Redesigning a nanobody against a putative pre-16S rRNA nuclease

The target was a putative pre-16S rRNA nuclease from Gammaproteobacteria: MPNQNLIALGFDFGMKRIGVAVGQTVTHSANAIAILKAQDGVPDWEKIKMLIETWHANVLVVGIPYNMDGSEQTLTFAARKFARKLQMRFGLPVSMVDERLTTIEAKRQWYEQGLTKRPQHLDNYAAKLILEQWLQEQKNE

The starting nanobody, numbered sequentially along its chain: EVQLVESGGGVVQPGGSLRLSCVASRILDDDFTIAWYRQTPGNQRDWLATIASSGRTIYADSVKGRFTVSRDNAKNTVYLQMNSLRPEDTALYYCRDEFYQYWGQGTLVTVSS

Predicted starting complex, target first:
Amino acid sequence: MPNQNLIALGFDFGMKRIGVAVGQTVTHSANAIAILKAQDGVPDWEKIKMLIETWHANVLVVGIPYNMDGSEQTLTFAARKFARKLQMRFGLPVSMVDERLTTIEAKRQWYEQGLTKRPQHLDNYAAKLILEQWLQEQKNE
Amino acid sequence: EVQLVESGGGVVQPGGSLRLSCVASRILDDDFTIAWYRQTPGNQRDWLATIASSGRTIYADSVKGRFTVSRDNAKNTVYLQMNSLRPEDTALYYCRDEFYQYWGQGTLVTVSS
Repeated sequence: MPNQNLIALGFDFGMKRIGVAVGQTVTHSANAIAILKAQDGVPDWEKIKMLIETWHANVLVVGIPYNMDGSEQTLTFAARKFARKLQMRFGLPVSMVDERLTTIEAKRQWYEQGLTKRPQHLDNYAAKLILEQWLQEQKNE
Repeated sequence: EVQLVESGGGVVQPGGSLRLSCVASRILDDDFTIAWYRQTPGNQRDWLATIASSGRTIYADSVKGRFTVSRDNAKNTVYLQMNSLRPEDTALYYCRDEFYQYWGQGTLVTVSS
């Protein structure tokens, strides 16, 4: 029987912008729904509250950007801090997804090596891919 | 960093109950989310339930109504109460820290028919 009550919001954390997607475990798919402005990693928390309430989210998911060798970087610590603030402010379960396991991180590493310029449209889908990776982890297929 | 140790596994008859524990044995400097998973031989790990530091929970459909997750923050412990056990619940049960993606070592539950 599908779990139609389990709705997730996924977040692609950035210091200036935070991508948001919504998904359900019943469909195992996500859609990008917002890009939130942030100042030094701090979003308008009321906008996040409205998204949680509008979509009736049960769980929040945040991508965590490790270096490829598994070590942490400045953005890693900021993303974890954002995830903690989500849990403190809203009381919902928050899971983090290792972005090295997603196609986004592979493409980010590719572009950082200077092989191609990073297409701006890949950032528009980052939250969707992060959330879809988490949704796959909630399957037993 | 967090170290997680599961315990409470064992052998039970169908229809029985078990309570598993997941103890975080290192300093927990932050609130965090803990999830339970299980794995049968030859299969990937299946998600079962997740609990926030607030006590808010979510469950997989396959166990909703039979399994209950809870936490005792003073003891840094998360529990999985499993009721109405069936032979197909036989598995290695793991807890996981959802902020750091650390796994425990697992505890074996066997439900003999």

All structures and binding effects here are computed estimates that experiments would have to confirm.

The first trial paired T33Q in CDR1 with F99L in CDR3, and its predicted binding was worse than the starting design's. The binder's Thr33 had packed on target Pro93 and Val94 and hydrogen-bonded to Gln87 and the Val94 backbone. Binder Phe99 had rested against target Ala83, Arg84, Gln87 and Val94. The variant had no reliable pose, and either swap could have been responsible.

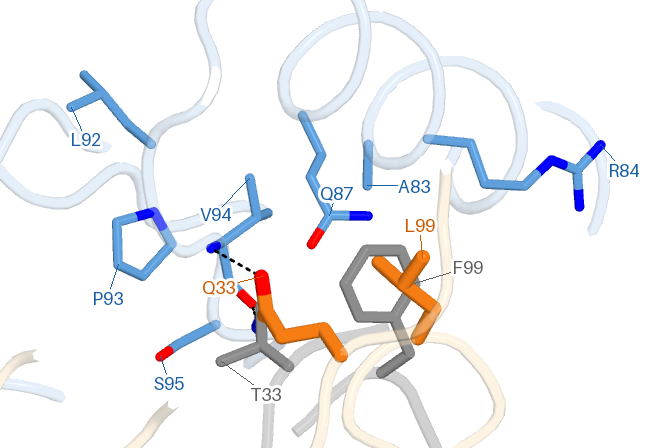
T33Q and F99L near target Gln87 and Val94, with old side chains gray, new ones orange and target residues blue. The close-ups each come from a single predicted structure, whose polar contacts are dashed; a bond that most other predictions lack is treated as absent in the text.

For the binder carrying F32Y, T33Y, T50G and S53K, modelled association was strongly disfavored. Binder Phe32 and Thr50 had only grazed the target, while Ser53 had bonded to target Gln87 through its backbone. No dependable pose emerged. Tyrosine may have been too bulky for Thr33's place, though the other swaps could have mattered too.

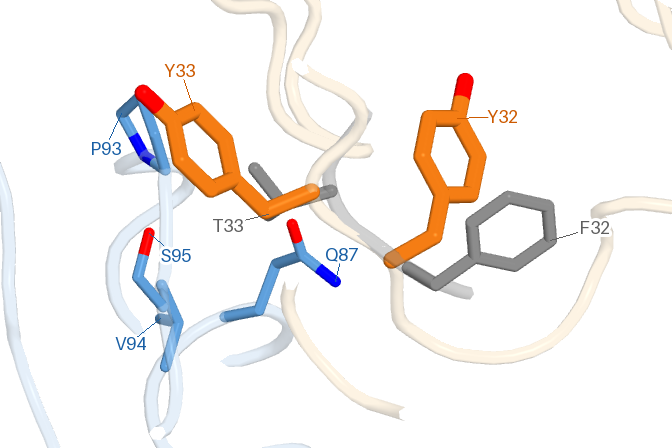
T33Y and F32Y laid onto the earlier pose, near target Gln87, Pro93 and Val94.

My read on F99E was a probable large loss in predicted affinity. The binder's ring had covered target Ala83 and Val94, and the glutamate variant never settled convincingly. Putting a charge against those nonpolar groups was presumably costly, even with the target's Arg84 nearby.

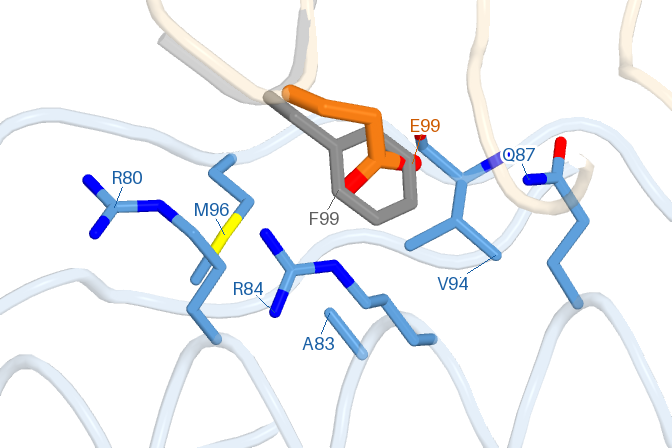
F99E laid onto the earlier pose, near target Ala83, Arg84 and Val94.

F99L, tried alone, greatly weakened the predicted interaction. Leucine kept the position hydrophobic but yielded no trustworthy pose, suggesting that it could not replace the ring's packing on target Ala83, Arg84, Gln87 and Val94 in this version of the binder.

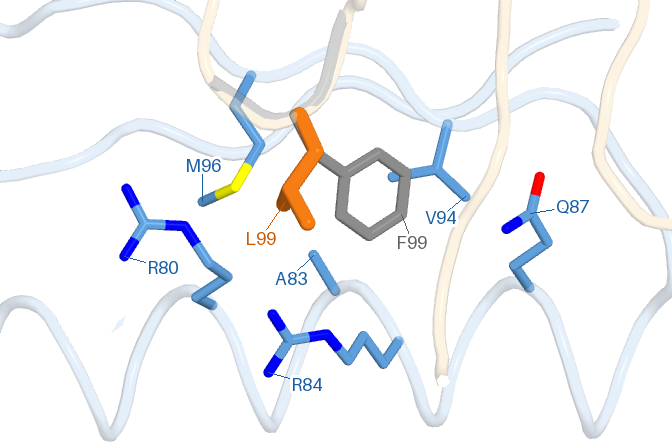
F99L laid onto the earlier pose, near target Ala83, Gln87 and Val94.

Together, F32Q, T33M, S54H and I58W lowered computed affinity sharply. In CDR2, Ser54 had hydrogen-bonded to the backbone of target Gly91, and Ile58 had packed on target Leu6 and Val59. Both grew, as did Thr33, so crowding was plausible, but the uncertain pose could not confirm it.

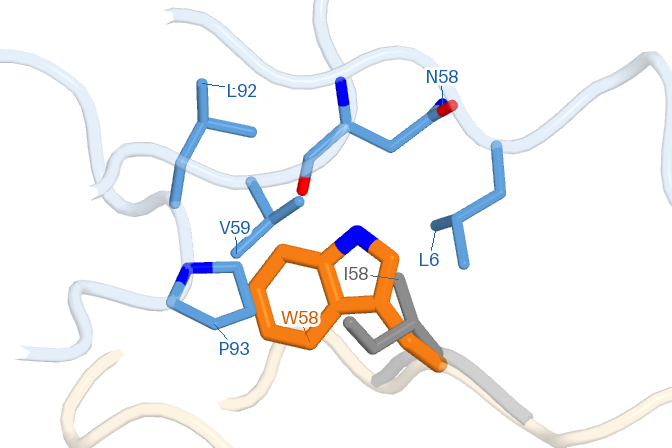
I58W laid onto the earlier pose, near target Leu6 and Val59.

With A52Q, S54Q, R56F and F99W in place, the binder was predicted to fall far short of the working design, still the original. Its Ala52, Ser54 and Arg56 had lain along the target's Gly91 to Pro93 loop. Every swap but R56F added bulk, perhaps more than the surface could accept, and no clear pose resulted.

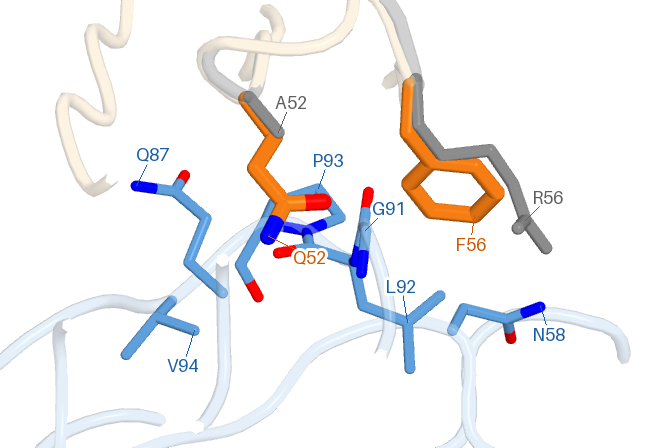
R56F and A52Q laid onto the earlier pose, near target Gly91, Leu92 and Pro93.

The variant with A52H and F99D was predicted to bind far worse. It put a ring where alanine had met target Pro93, and a charge where phenylalanine had met target Val94. It lacked a credible pose, echoing F99E, although histidine might have shared the blame.

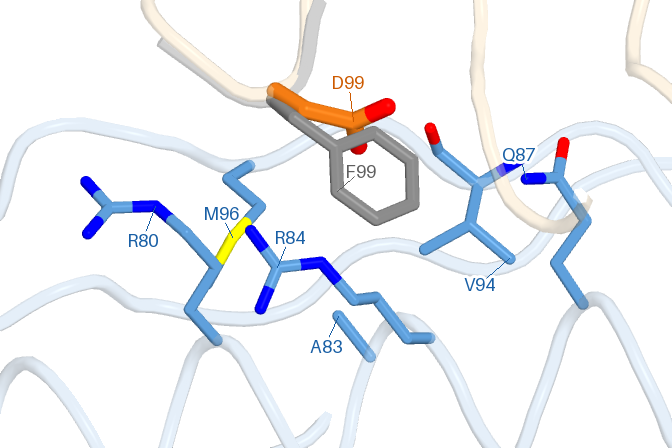
F99D laid onto the earlier pose, near target Ala83, Arg84 and Val94.

For Y100N in CDR3, predicted association was disfavored. The binder's Tyr100 had packed on target Arg80 and hydrogen-bonded to Arg84. The new pose was unreliable, but asparagine probably lacked the reach and broad face to serve both helix arginines.

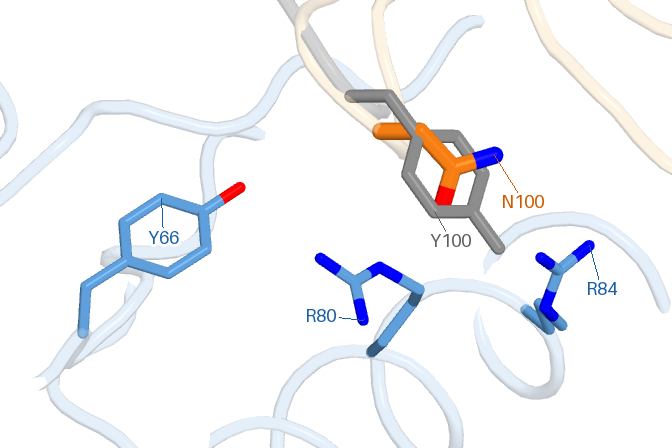
Y100N near target Arg80 and Arg84.

I read Y59I, in CDR2, as a likely loss in computed affinity. The binder's Tyr59 had made no lasting contact with the target, and the variant could not be placed with confidence. The contacts did not explain this result.

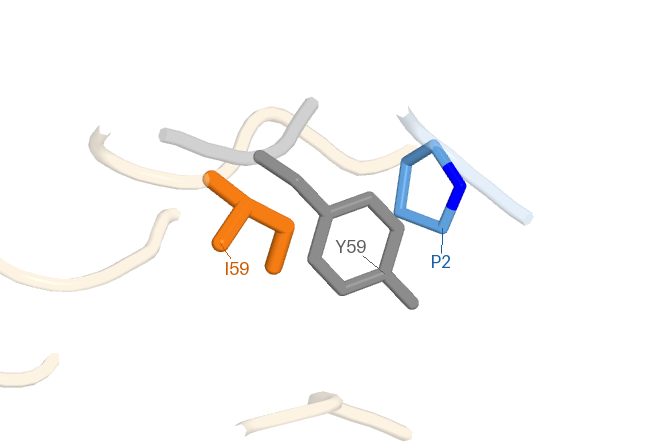
Y59I with target Pro2.

The pair S53I and S54F weakened the modelled interaction. These binder serines had hydrogen-bonded to target Gln87 and the Gly91 backbone, respectively. Large hydrophobic groups may have fitted poorly at this polar spot, though the pose was too doubtful to say.

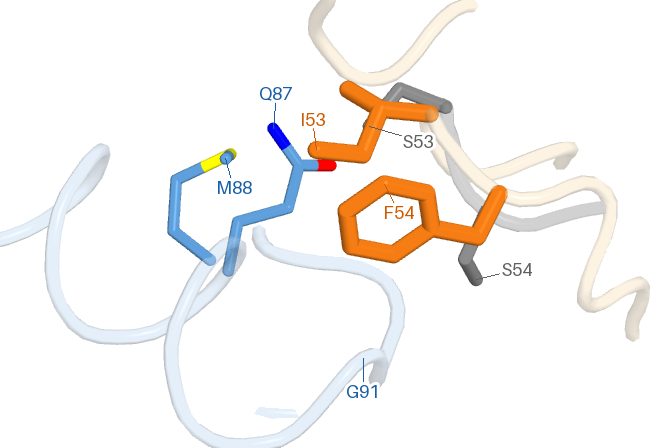
S54F and S53I near target Gln87, Met88 and Gly91.

Combining L28P, F32D, T33S and E98Q raised predicted affinity. Binder position 28 made no steady contact before or after. Asp32 formed a backbone hydrogen bond to target Gln87, which phenylalanine had only brushed. Ser33 kept the bond to the target's Val94 backbone but gave up threonine's other contacts. Gln98 in CDR3 kept the hydrogen bond to target Ser95, without the earlier packing there or the backbone bond to Met96.

Elsewhere, binder Ile58 and Phe99 gained packing on target Pro93 and Arg80, respectively, while binder Ser53 lost its bond to Gln87 and Asp61 let go of target Asn3. No single swap could take the credit, and all four entered the working design.

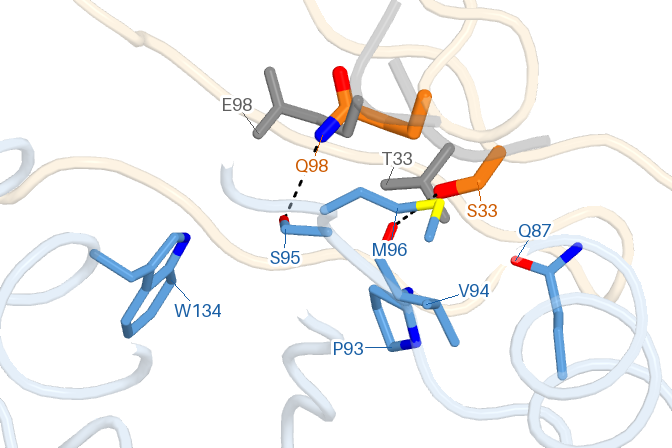
E98Q and T33S near target Gln87, Val94, Ser95 and Met96.

With Q101L in CDR3, the binder was predicted to outperform the working design. Gln101 had originally hydrogen-bonded to target Tyr66 and the Met96 backbone, but by now it only skimmed those residues and Ile64. Leucine packed on target Met96 and Asp98, and binder Ser33 picked up a bond to target Gln87. A nonpolar side chain probably suited this largely hydrophobic patch better than a loosely engaged amide. The swap was kept.

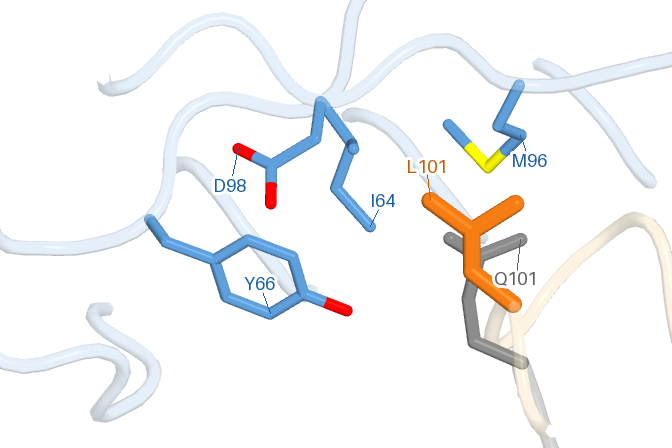
Q101L near target Ile64, Tyr66, Met96 and Asp98.

Restoring two original residues with S33T and Q98E made predicted binding far worse. In the working design, Ser33 bonded to target Gln87 and the Val94 backbone, and Gln98 had regained the packing on target Ser95 and the backbone bond to Met96. The variant had no convincing pose. At least one of these residues evidently mattered here, perhaps through serine's smaller size or glutamine's neutrality.

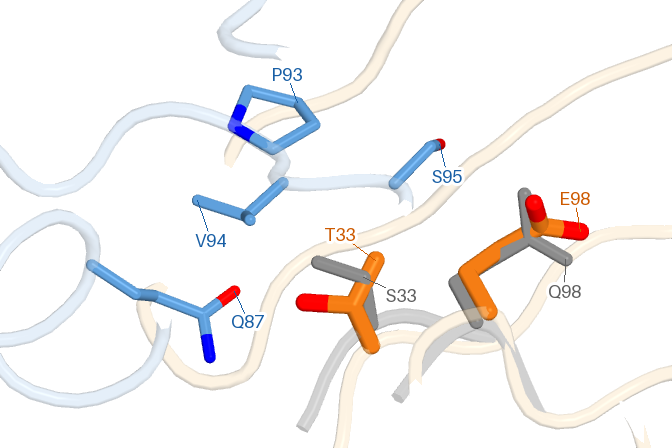
Q98E and S33T laid onto the earlier pose, near target Gln87, Val94 and Ser95.

For the binder carrying D29F and F99I, computed association was favored over the working design. Position 29 in CDR1 had no steady target contact either way. Ile99 kept the packing on target Arg80, Ala83 and Arg84 and added Met96, while dropping Gln87, Val94 and a backbone bond to Arg80. Binder Ala52 and Arg56 also gained packing on target Leu92. Isoleucine may have fitted well between helix and strand, but an indirect effect of Phe29 remained possible. Both swaps were carried forward.

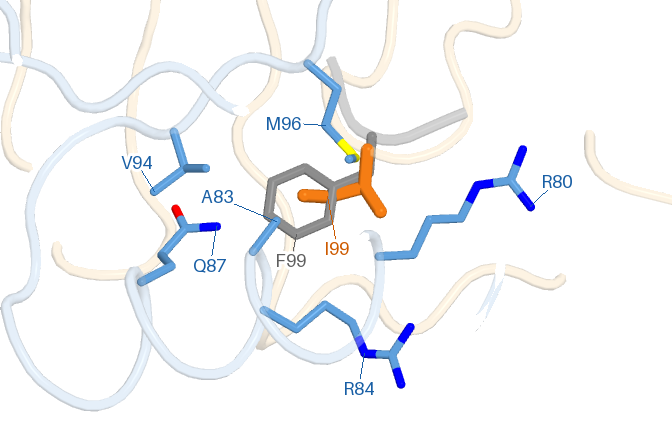
F99I near target Arg80, Ala83, Arg84 and Met96.

My read on I99L was probably no real difference in predicted affinity. Leucine packed on target Arg84 and Met96 and made a backbone bond to Arg80, but lost the packing on Arg80 and Ala83. Binder Pro28 gained contact with target Arg84 as Tyr100 lost its bond there. Leucine's earlier cost therefore seemed to depend on the surrounding binder. The working design kept isoleucine.

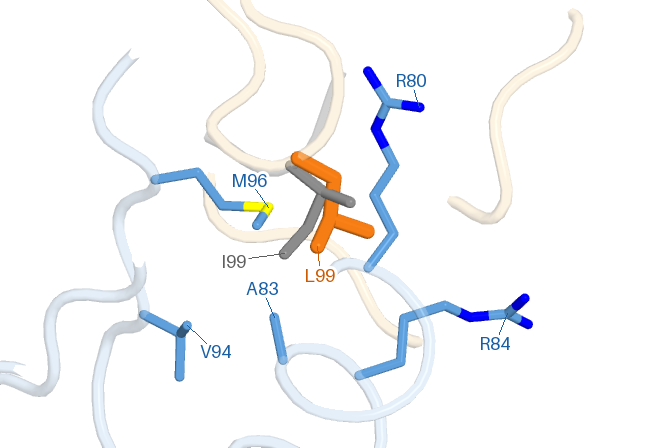
I99L near target Arg80, Ala83, Arg84 and Met96.

The set D31P, I99K, Y100D and L101M greatly weakened the predicted interaction. In CDR1, Asp31 had formed a salt bridge with target Arg84, packed on it and Met88, and bonded to Gln87 through its backbone. Proline could offer no charge, lysine brought a positive one beside the target's arginines, and aspartate removed Tyr100's ring. Methionine replaced a leucine packed on target Ile64 and Met96. Without a reliable pose, these possible costs could not be separated.

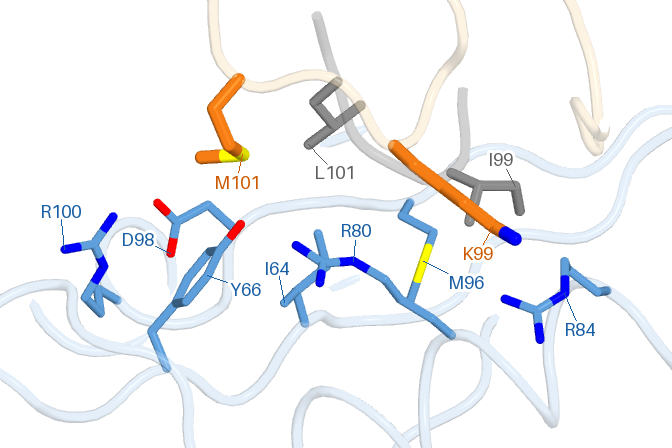
I99K and L101M laid onto the earlier pose, near target Ile64, Arg80, Arg84 and Met96.

The best design carried L28P, D29F, F32D, T33S, E98Q, F99I and Q101L. It was predicted to bind far better than the start, with a confidently modelled interface.

Its sequence: EVQLVESGGGVVQPGGSLRLSCVASRIPFDDDSIAWYRQTPGNQRDWLATIASSGRTIYADSVKGRFTVSRDNAKNTVYLQMNSLRPEDTALYYCRDQIYLYWGQGTLVTVSS

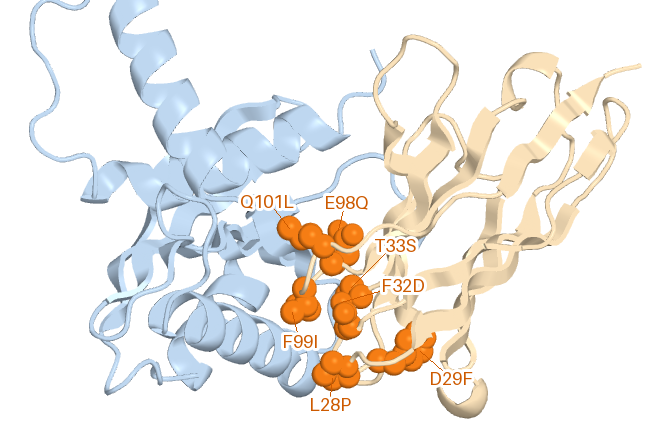
The final complex, with the target pale blue, the binder pale orange and the changed side chains as orange spheres.

The predictions favored a binder that covered the target's Arg80 to Met88 helix and the neighboring Val94 to Met96 strand. Against the helix, that meant acidic Asp31 for target Arg84, aromatic Tyr100 for both arginines, and a hydrophobic residue at binder position 99, with isoleucine and leucine comparable in the final setting. Along the strand, they favored small polar Ser33 together with neutral Gln98 for hydrogen bonding, and nonpolar Leu101 against target Ile64 and Met96.

In CDR2, the favored design kept small residues at 52 to 54 beside target Gln87 and the Gly91 to Pro93 loop, with Ile58 on target Leu6, Val59 and Pro93. The predictions argued against a charge at binder position 99, trading Tyr100 for a short polar residue, or assuming that Tyr59 was dispensable because it lacked contacts. They also disfavored bulk at 33 and 52 to 54, although those swaps were only ever tested in combination.